# Side-chain preferences of a minibinder against a YCII-related domain

A tyrosine, forming an aromatic patch with two phenylalanines, marks the site examined here on a YCII-related domain-containing protein from Actinomycetota. The binder is a 94-residue miniprotein that faces this patch with its first two helices. All complexes are computed models, and every binding outcome is a prediction drawn from them rather than a measurement.

Target sequence: MSTFVFRLEAPRPNFALDMTDEERQVMARHAAYWQPFIDSGQMVVFGPVLEQTGSWGLGVIEAEDEDELRQFAAADPVVTTGTGNIEIGKMLAGFVRPA

Starting binder sequence: NEALEALARVFARLSGRMQKKFRRRMRKARENSKNEEEAEEKAEKARRKFRRDLRKLMRKLALGIIDIAENGGTEEKVEKYAKELEEIAEEALQ

The two are predicted to dock like this:
Amino acid sequence: MSTFVFRLEAPRPNFALDMTDEERQVMARHAAYWQPFIDSGQMVVFGPVLEQTGSWGLGVIEAEDEDELRQFAAADPVVTTGTGNIEIGKMLAGFVRPA
Amino acid sequence: NEALEALARVFARLSGRMQKKFRRRMRKARENSKNEEEAEEKAEKARRKFRRDLRKLMRKLALGIIDIAENGGTEEKVEKYAKELEEIAEEALQ
Repeated sequence: MSTFVFRLEAPRPNFALDMTDEERQVMARHAAYWQPFIDSGQMVVFGPVLEQTGSWGLGVIEAEDEDELRQFAAADPVVTTGTGNIEIGKMLAGFVRPA
Repeated sequence: NEALEALARVFARLSGRMQKKFRRRMRKARENSKNEEEAEEKAEKARRKFRRDLRKLMRKLALGIIDIAENGGTEEKVEKYAKELEEIAEEALQ
């Protein structure tokens, strides 16, 4: 069991401000795609992060197999529609506050 | 992309049903227990089952994605993996 961090990169700098209706629906499906892992407690953190240059999506998730997680992420609606990109990194060290 | 989108929709539908079942099991763990220790033990058992079943579903989807990436995505192949995902979910819902 390891912890992974994913970063959802938007297709353009102002994406949070100028989403089309279709893109908003894709983002809703993206959230639903990961919701079971939020409920199971495997998703430690899930949500948008705001920076001065725009926003991006953060996920911190526990998984047993990196390749399974990477392949699973490749079927995320946000990726398959071409709306955004997901980059995944393995946390080499870190601490999660007590529940 | 279309084949992967179709399988992702199947995954979302099935995992959603499993998620509803999990939430019900968690409620029953609280309702049917003598004390907090027993309630937490039943809740943890439900969580472990949900995590195991969810991983089975995720792993099957990952195998389907690999197959589609290597060999292309046909309607027949999508239907095959959709059926296999449904079988996993049906087992999990029992």

Every mutation is in the binder. Each variant is made from the running best, initially the starting binder, and compared with it.

## 1. E5->T and M58->Y

Pairing E5->T in helix 1 with M58->Y in helix 2 is predicted to weaken binding greatly. Beforehand, binder E5 rests on target T80, and binder M58 on target F37 and F72. The variant cannot be placed reliably on the target and is dropped. Tyrosine may fit the aromatic patch less readily than flexible methionine, but either mutation could be responsible.

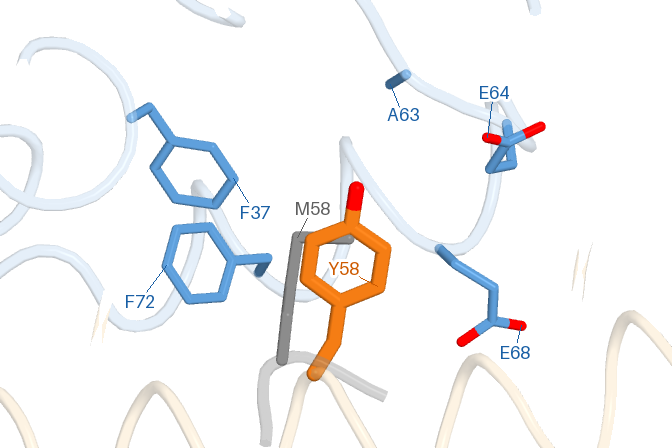
M58->Y is shown near target F37, E68 and F72, with the old side chain gray, the new one orange and target residues blue. In every panel, a dashed line is a polar contact in that particular model; the text counts only contacts that most of the models share.

## 2. F22->L

With F22->L in helix 1, the variant is predicted to bind much more weakly. The phenylalanine lies against target D39, whereas leucine yields no dependable model of the complex. Both are hydrophobic, so the ring's size or flat shape probably matters. F22 stays.

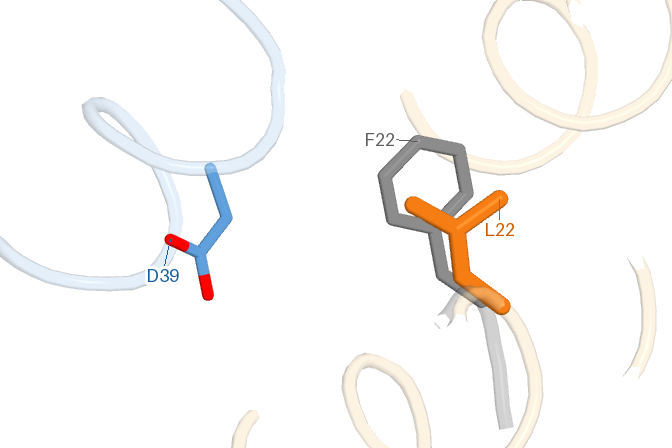
F22->L is shown beside target D39.

## 3. A8->E

A8->E in helix 1 is predicted to boost binding greatly. Alanine only grazes target Y33 and A75, while glutamate forms a salt bridge with target R29 and packs against P77.

Other contacts shift too. Binder R9 no longer sits near the like-charged target R29, binder M58 reaches target Y33, and binder L4 and E5 leave target T80. Offering the target arginine a negative neighbor in place of a positive one plausibly explains the gain. This variant becomes the running best.

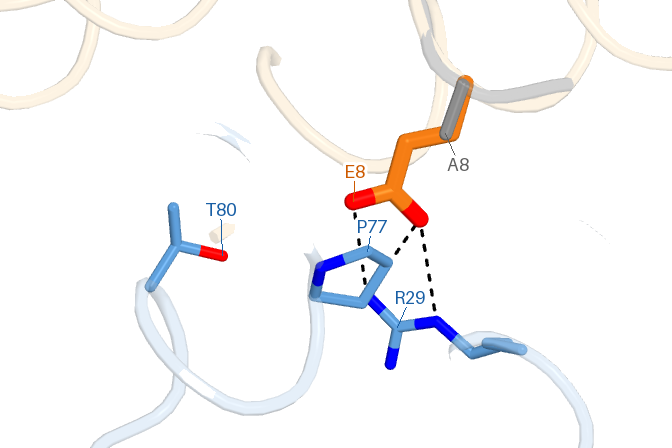
A8->E is shown near target R29, P77 and T80, with the old binder laid onto the new pose.

## 4. I65->V and I66->A

The variant carrying I65->V and I66->A in helix 2 comes out ahead in the prediction. Valine keeps the contact that I65 makes with target A75, while alanine gives up that of I66 with target Q71. Less bulk may let the helix settle more comfortably, although the contacts alone do not explain the gain. Both mutations are carried forward, their separate contributions unknown.

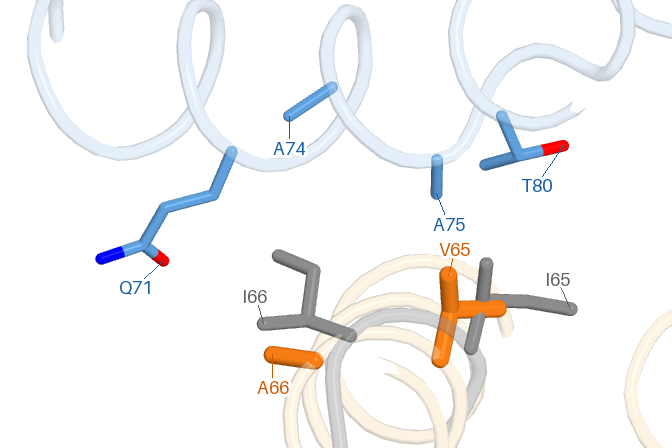
I65->V and I66->A are shown with target Q71, A74, A75 and T80.

## 5. L61->Y

L61->Y in helix 2 is predicted to strengthen binding. Leucine touches target Y33, and tyrosine spans both Y33 and A75. The broader aromatic surface seems to outweigh the loss of a hydrogen bond between binder Q19 and target D39. Y61 joins the running best.

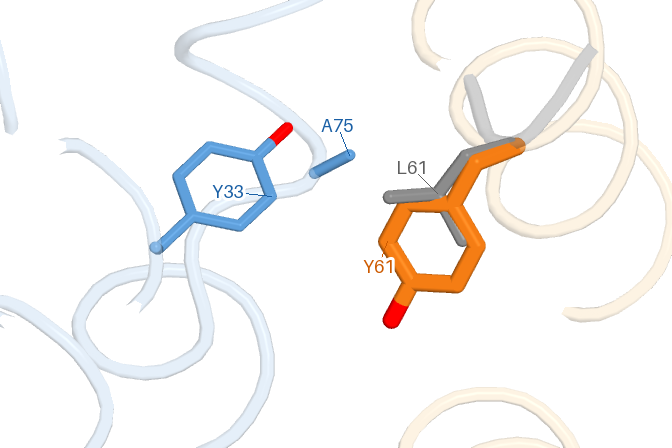
L61->Y is shown with target Y33 and A75.

## 6. Y61->W

At the same position, Y61->W leaves predicted binding about the same. Tryptophan keeps the packing against target Y33 and A75 and adds hydrogen bonds to Y33 and the A75 backbone. Binder A62, however, loses contact with target F72, which may offset those additions. The running best keeps tyrosine.

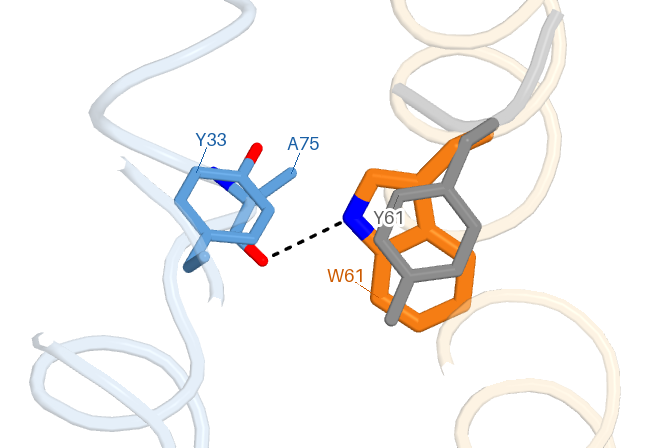
Y61->W is shown with target Y33 and A75.

## 7. F22->V and M58->W

Together, F22->V in helix 1 and M58->W in helix 2 are predicted to diminish binding sharply. In the running best, F22 meets target D39 and M58 nestles among target Y33, F37 and F72. No trustworthy arrangement emerges for the variant, which is discarded. Given variant 2, losing the F22 ring could be enough, so any crowding by tryptophan remains conjecture.

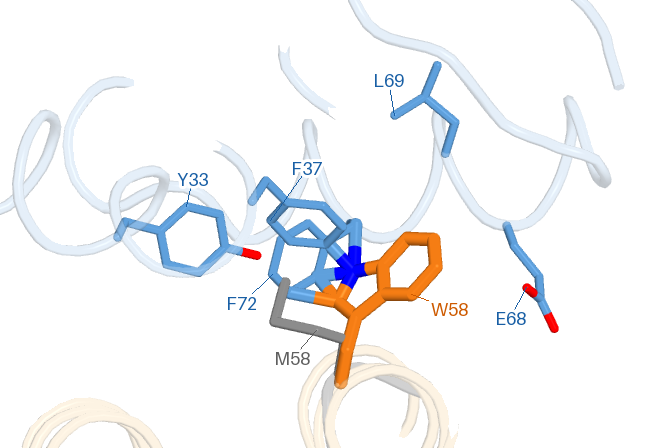
M58->W is shown among target Y33, F37, E68, L69 and F72.

## 8. S15->F and R55->L

With S15->F in helix 1 and R55->L in helix 2, the variant comes out far behind in the prediction. Binder S15 only brushes target P36, while binder R55 forms salt bridges with target E64 and E68. The new complex is too uncertain to assign contacts. Leucine cannot pair with those acids and phenylalanine may be too bulky, but the two effects cannot be separated. Neither mutation is kept.

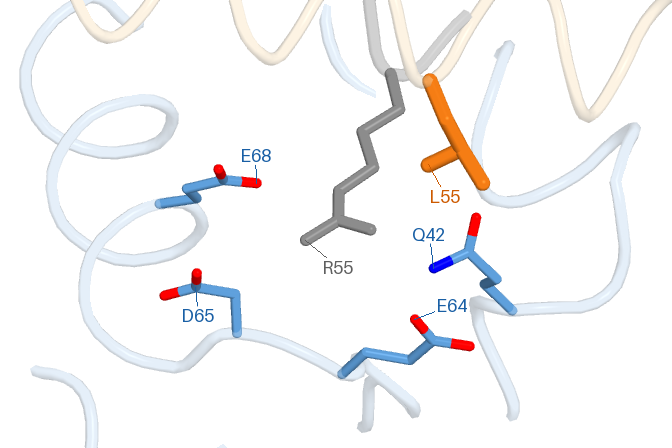
R55->L is shown near target Q42, E64, D65 and E68.

## 9. Y61->A

Y61->A in helix 2 is predicted to weaken binding substantially. Alanine touches target F72 but gives up the ring's contacts with target Y33 and A75. Binder M58 also loses target Y33, and binder R9 again approaches the positive target R29. The ring thus appears to help hold the surrounding interface in place, and it is retained.

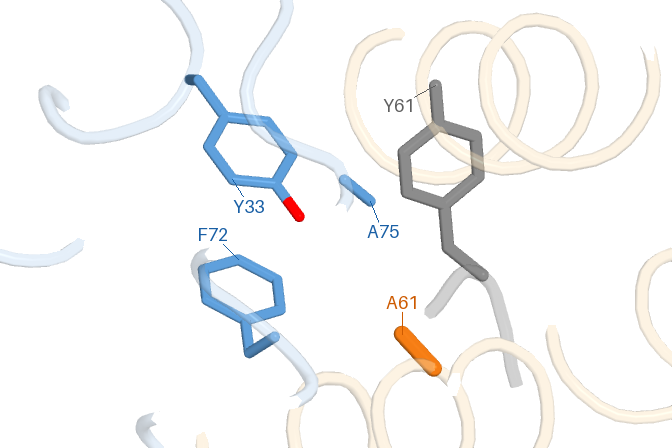
Y61->A is shown with target Y33, F72 and A75.

## 10. E8->I

A binder with E8->I in helix 1 is predicted to bind far more weakly. Isoleucine lies against target T80, abandoning the salt bridge with target R29 and the packing against P77. Binder E5 pairs with R29 instead, yet does not rescue the variant, which suggests that the placement of the acid matters as well as its charge. E8 stays.

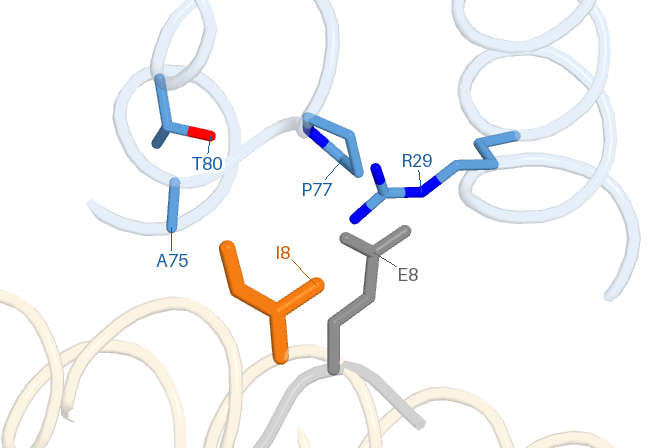
E8->I is shown near target R29, A75, P77 and T80.

## 11. F11->I and R51->G

Combining F11->I in helix 1 with R51->G in helix 2 is predicted to diminish binding greatly. Position 11 loses its contact with target Y33. Binder R51 packs against target S40 and Q42 and hydrogen-bonds to the S40 backbone, whereas glycine scarcely reaches S40 and also tends to destabilize helices. Either change could account for the decline, and both are set aside.

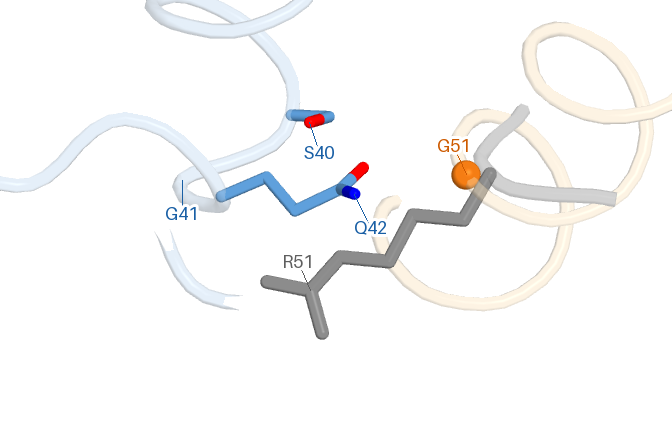
R51->G is shown beside target S40, G41 and Q42.

## 12. S15->Q and K42->R

The variant with S15->Q in helix 1 and K42->R in helix 2 comes out roughly level in the prediction. Where serine skims target P36, glutamine packs against it and hydrogen-bonds to the backbone of target Y33. Binder position 42 makes no lasting contact in either form. The new hydrogen bond may only repay the cost of removing water from a polar side chain. The running best is unchanged.

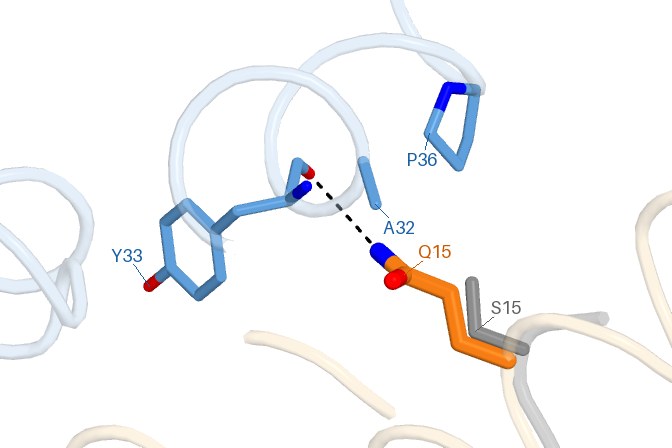
S15->Q is shown with target A32, Y33 and P36.

## 13. F50->I

F50->I in helix 2 is predicted to weaken binding. Phenylalanine covers target P36 and S40, while isoleucine makes only glancing contact with S40, and neighboring binder R51 loses target Q42. The smaller, branched side chain apparently cannot span this surface, so F50 remains.

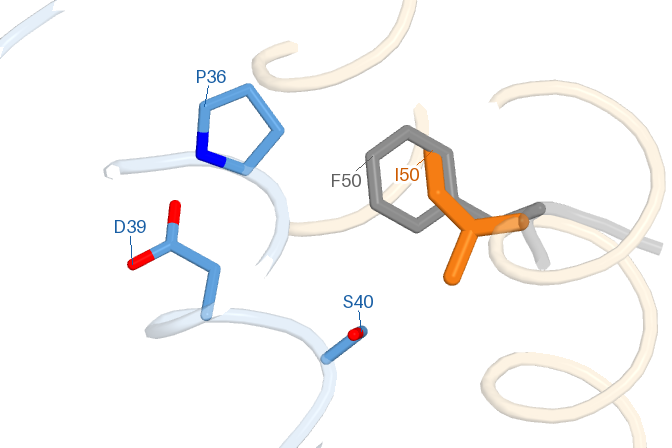
F50->I is shown near target P36, D39 and S40.

## 14. Q19->M

Q19->M in helix 1 makes little difference to predicted binding. Glutamine rests on target P36, and methionine extends that contact to target Q35 and D39. The amide seems dispensable here, but the wider packing brings no clear benefit and methionine is not adopted.

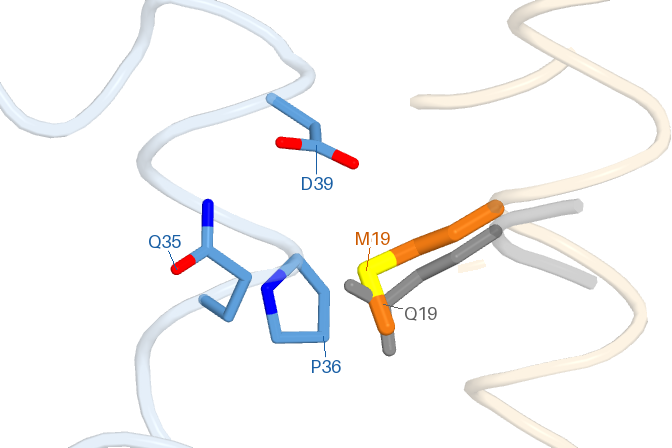
Q19->M is shown with target Q35, P36 and D39.

## 15. Q19->Y

With Q19->Y at the same position, the variant falls far behind in the prediction. Tyrosine lies against target D39 instead of P36, while binder F22 loses its packing and binder R23 its salt bridge with that aspartate. The rigid ring probably displaces these neighbors from their shared partner. Q19 is retained.

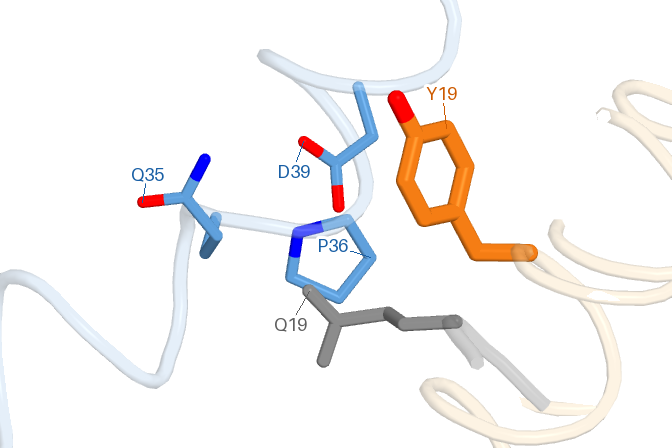
Q19->Y is shown with target Q35, P36 and D39.

## 16. E2->P and Q19->I

E2->P and Q19->I, both in helix 1, leave predicted binding essentially unchanged. Binder position 2 has no persistent target contact before or after. Isoleucine keeps the contact with target P36 and adds Q35, consistent with position 19 tolerating medium-sized side chains. Neither mutation is carried forward.

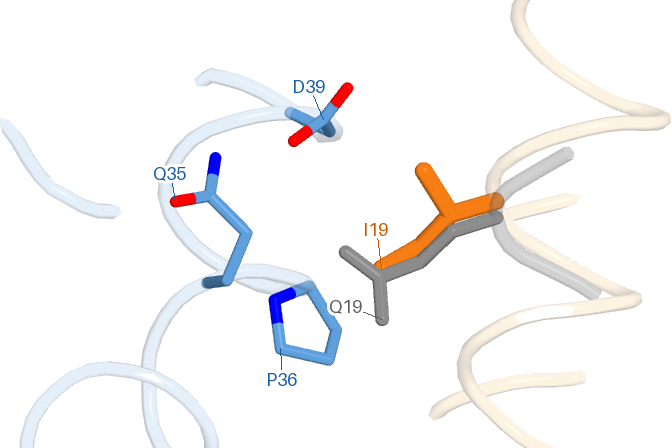
Q19->I is shown with target Q35, P36 and D39.

## 17. R23->K and Y61->V

A variant joining R23->K in helix 1 to Y61->V in helix 2 is predicted to bind much more weakly. Lysine keeps the positive charge but not the salt bridge with target D39, perhaps because its reach is shorter. Valine, like alanine in variant 9, touches target F72 in place of Y33 and A75. Losing the ring may be sufficient, so the cost of lysine is unresolved. Both mutations are dropped.

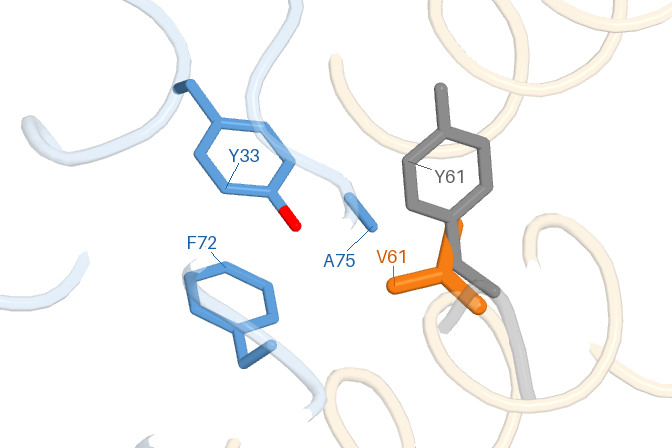
Y61->V is shown with target Y33, F72 and A75.

## 18. R55->F

R55->F in helix 2 is predicted to diminish binding severely. Phenylalanine finds new packing against target F37, Q42 and F72, but forfeits the arginine's salt bridges with target E64 and E68. Binder R59 also stops packing against target E68 and F72. Hydrophobic contact appears to be a poor substitute for charge pairing at this acidic edge, and R55 stays.

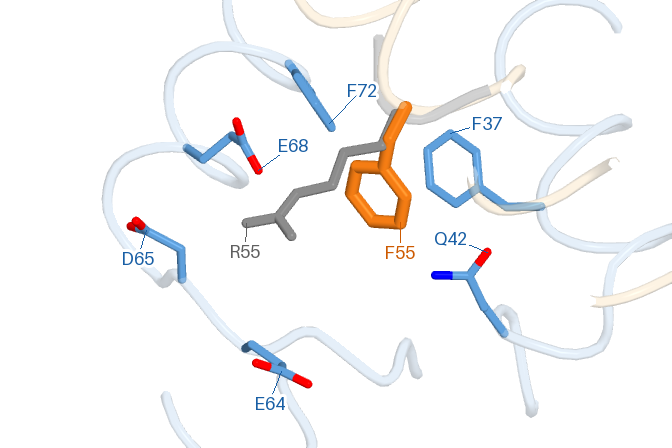
R55->F is shown among target F37, Q42, E64, E68 and F72.

## The final design

The best design overall is variant 5, which carries A8->E, L61->Y, I65->V and I66->A. It is predicted to bind far more tightly than the starting binder, and its interface is modeled with confidence.

Final binder sequence: NEALEALERVFARLSGRMQKKFRRRMRKARENSKNEEEAEEKAEKARRKFRRDLRKLMRKYALGVADIAENGGTEEKVEKYAKELEEIAEEALQ

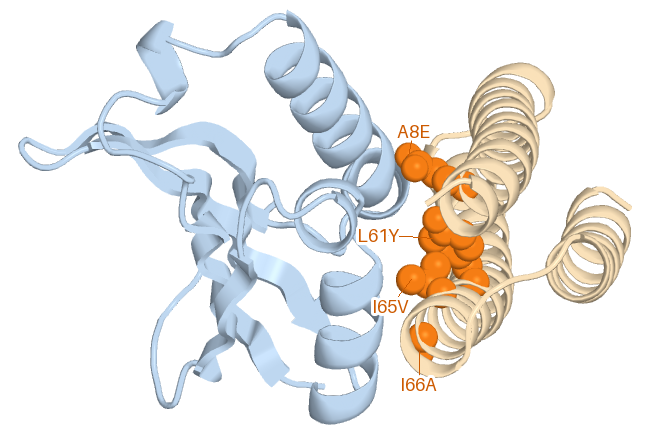
The final complex is shown with the target pale blue, the binder pale orange and the side chains that differ from the start as orange spheres.

## What this target wants from a binder

At the center, the predictions favor hydrophobic coverage of target Y33, F37 and F72. Binder position 61 does best with a large aromatic side chain, tyrosine or tryptophan, spanning target Y33 and A75. Binder F11, L54 and M58 also cover the patch, although no variant isolates their roles. Nearby, phenylalanine is favored at binder position 22, against target D39, and at position 50, against target P36 and S40. Valine and alanine at binder positions 65 and 66 are preferred, as a pair, to isoleucines.

Around the rim, the predictions favor well-placed complementary charges: glutamate at binder position 8 for target R29, and arginine at position 55 for target E64 and E68. Binder R23 and R59 extend this pattern in the model, pairing with target D39 and E68 respectively.

The predictions disfavor hydrophobic replacements for binder E8 or R55, smaller aliphatic side chains in place of the rings at positions 22, 50 and 61, and tyrosine at position 19. Extra contacts alone, as with binder Q15 or M19, do not ensure tighter predicted binding, so a substitution is best judged together with its effect on neighboring residues.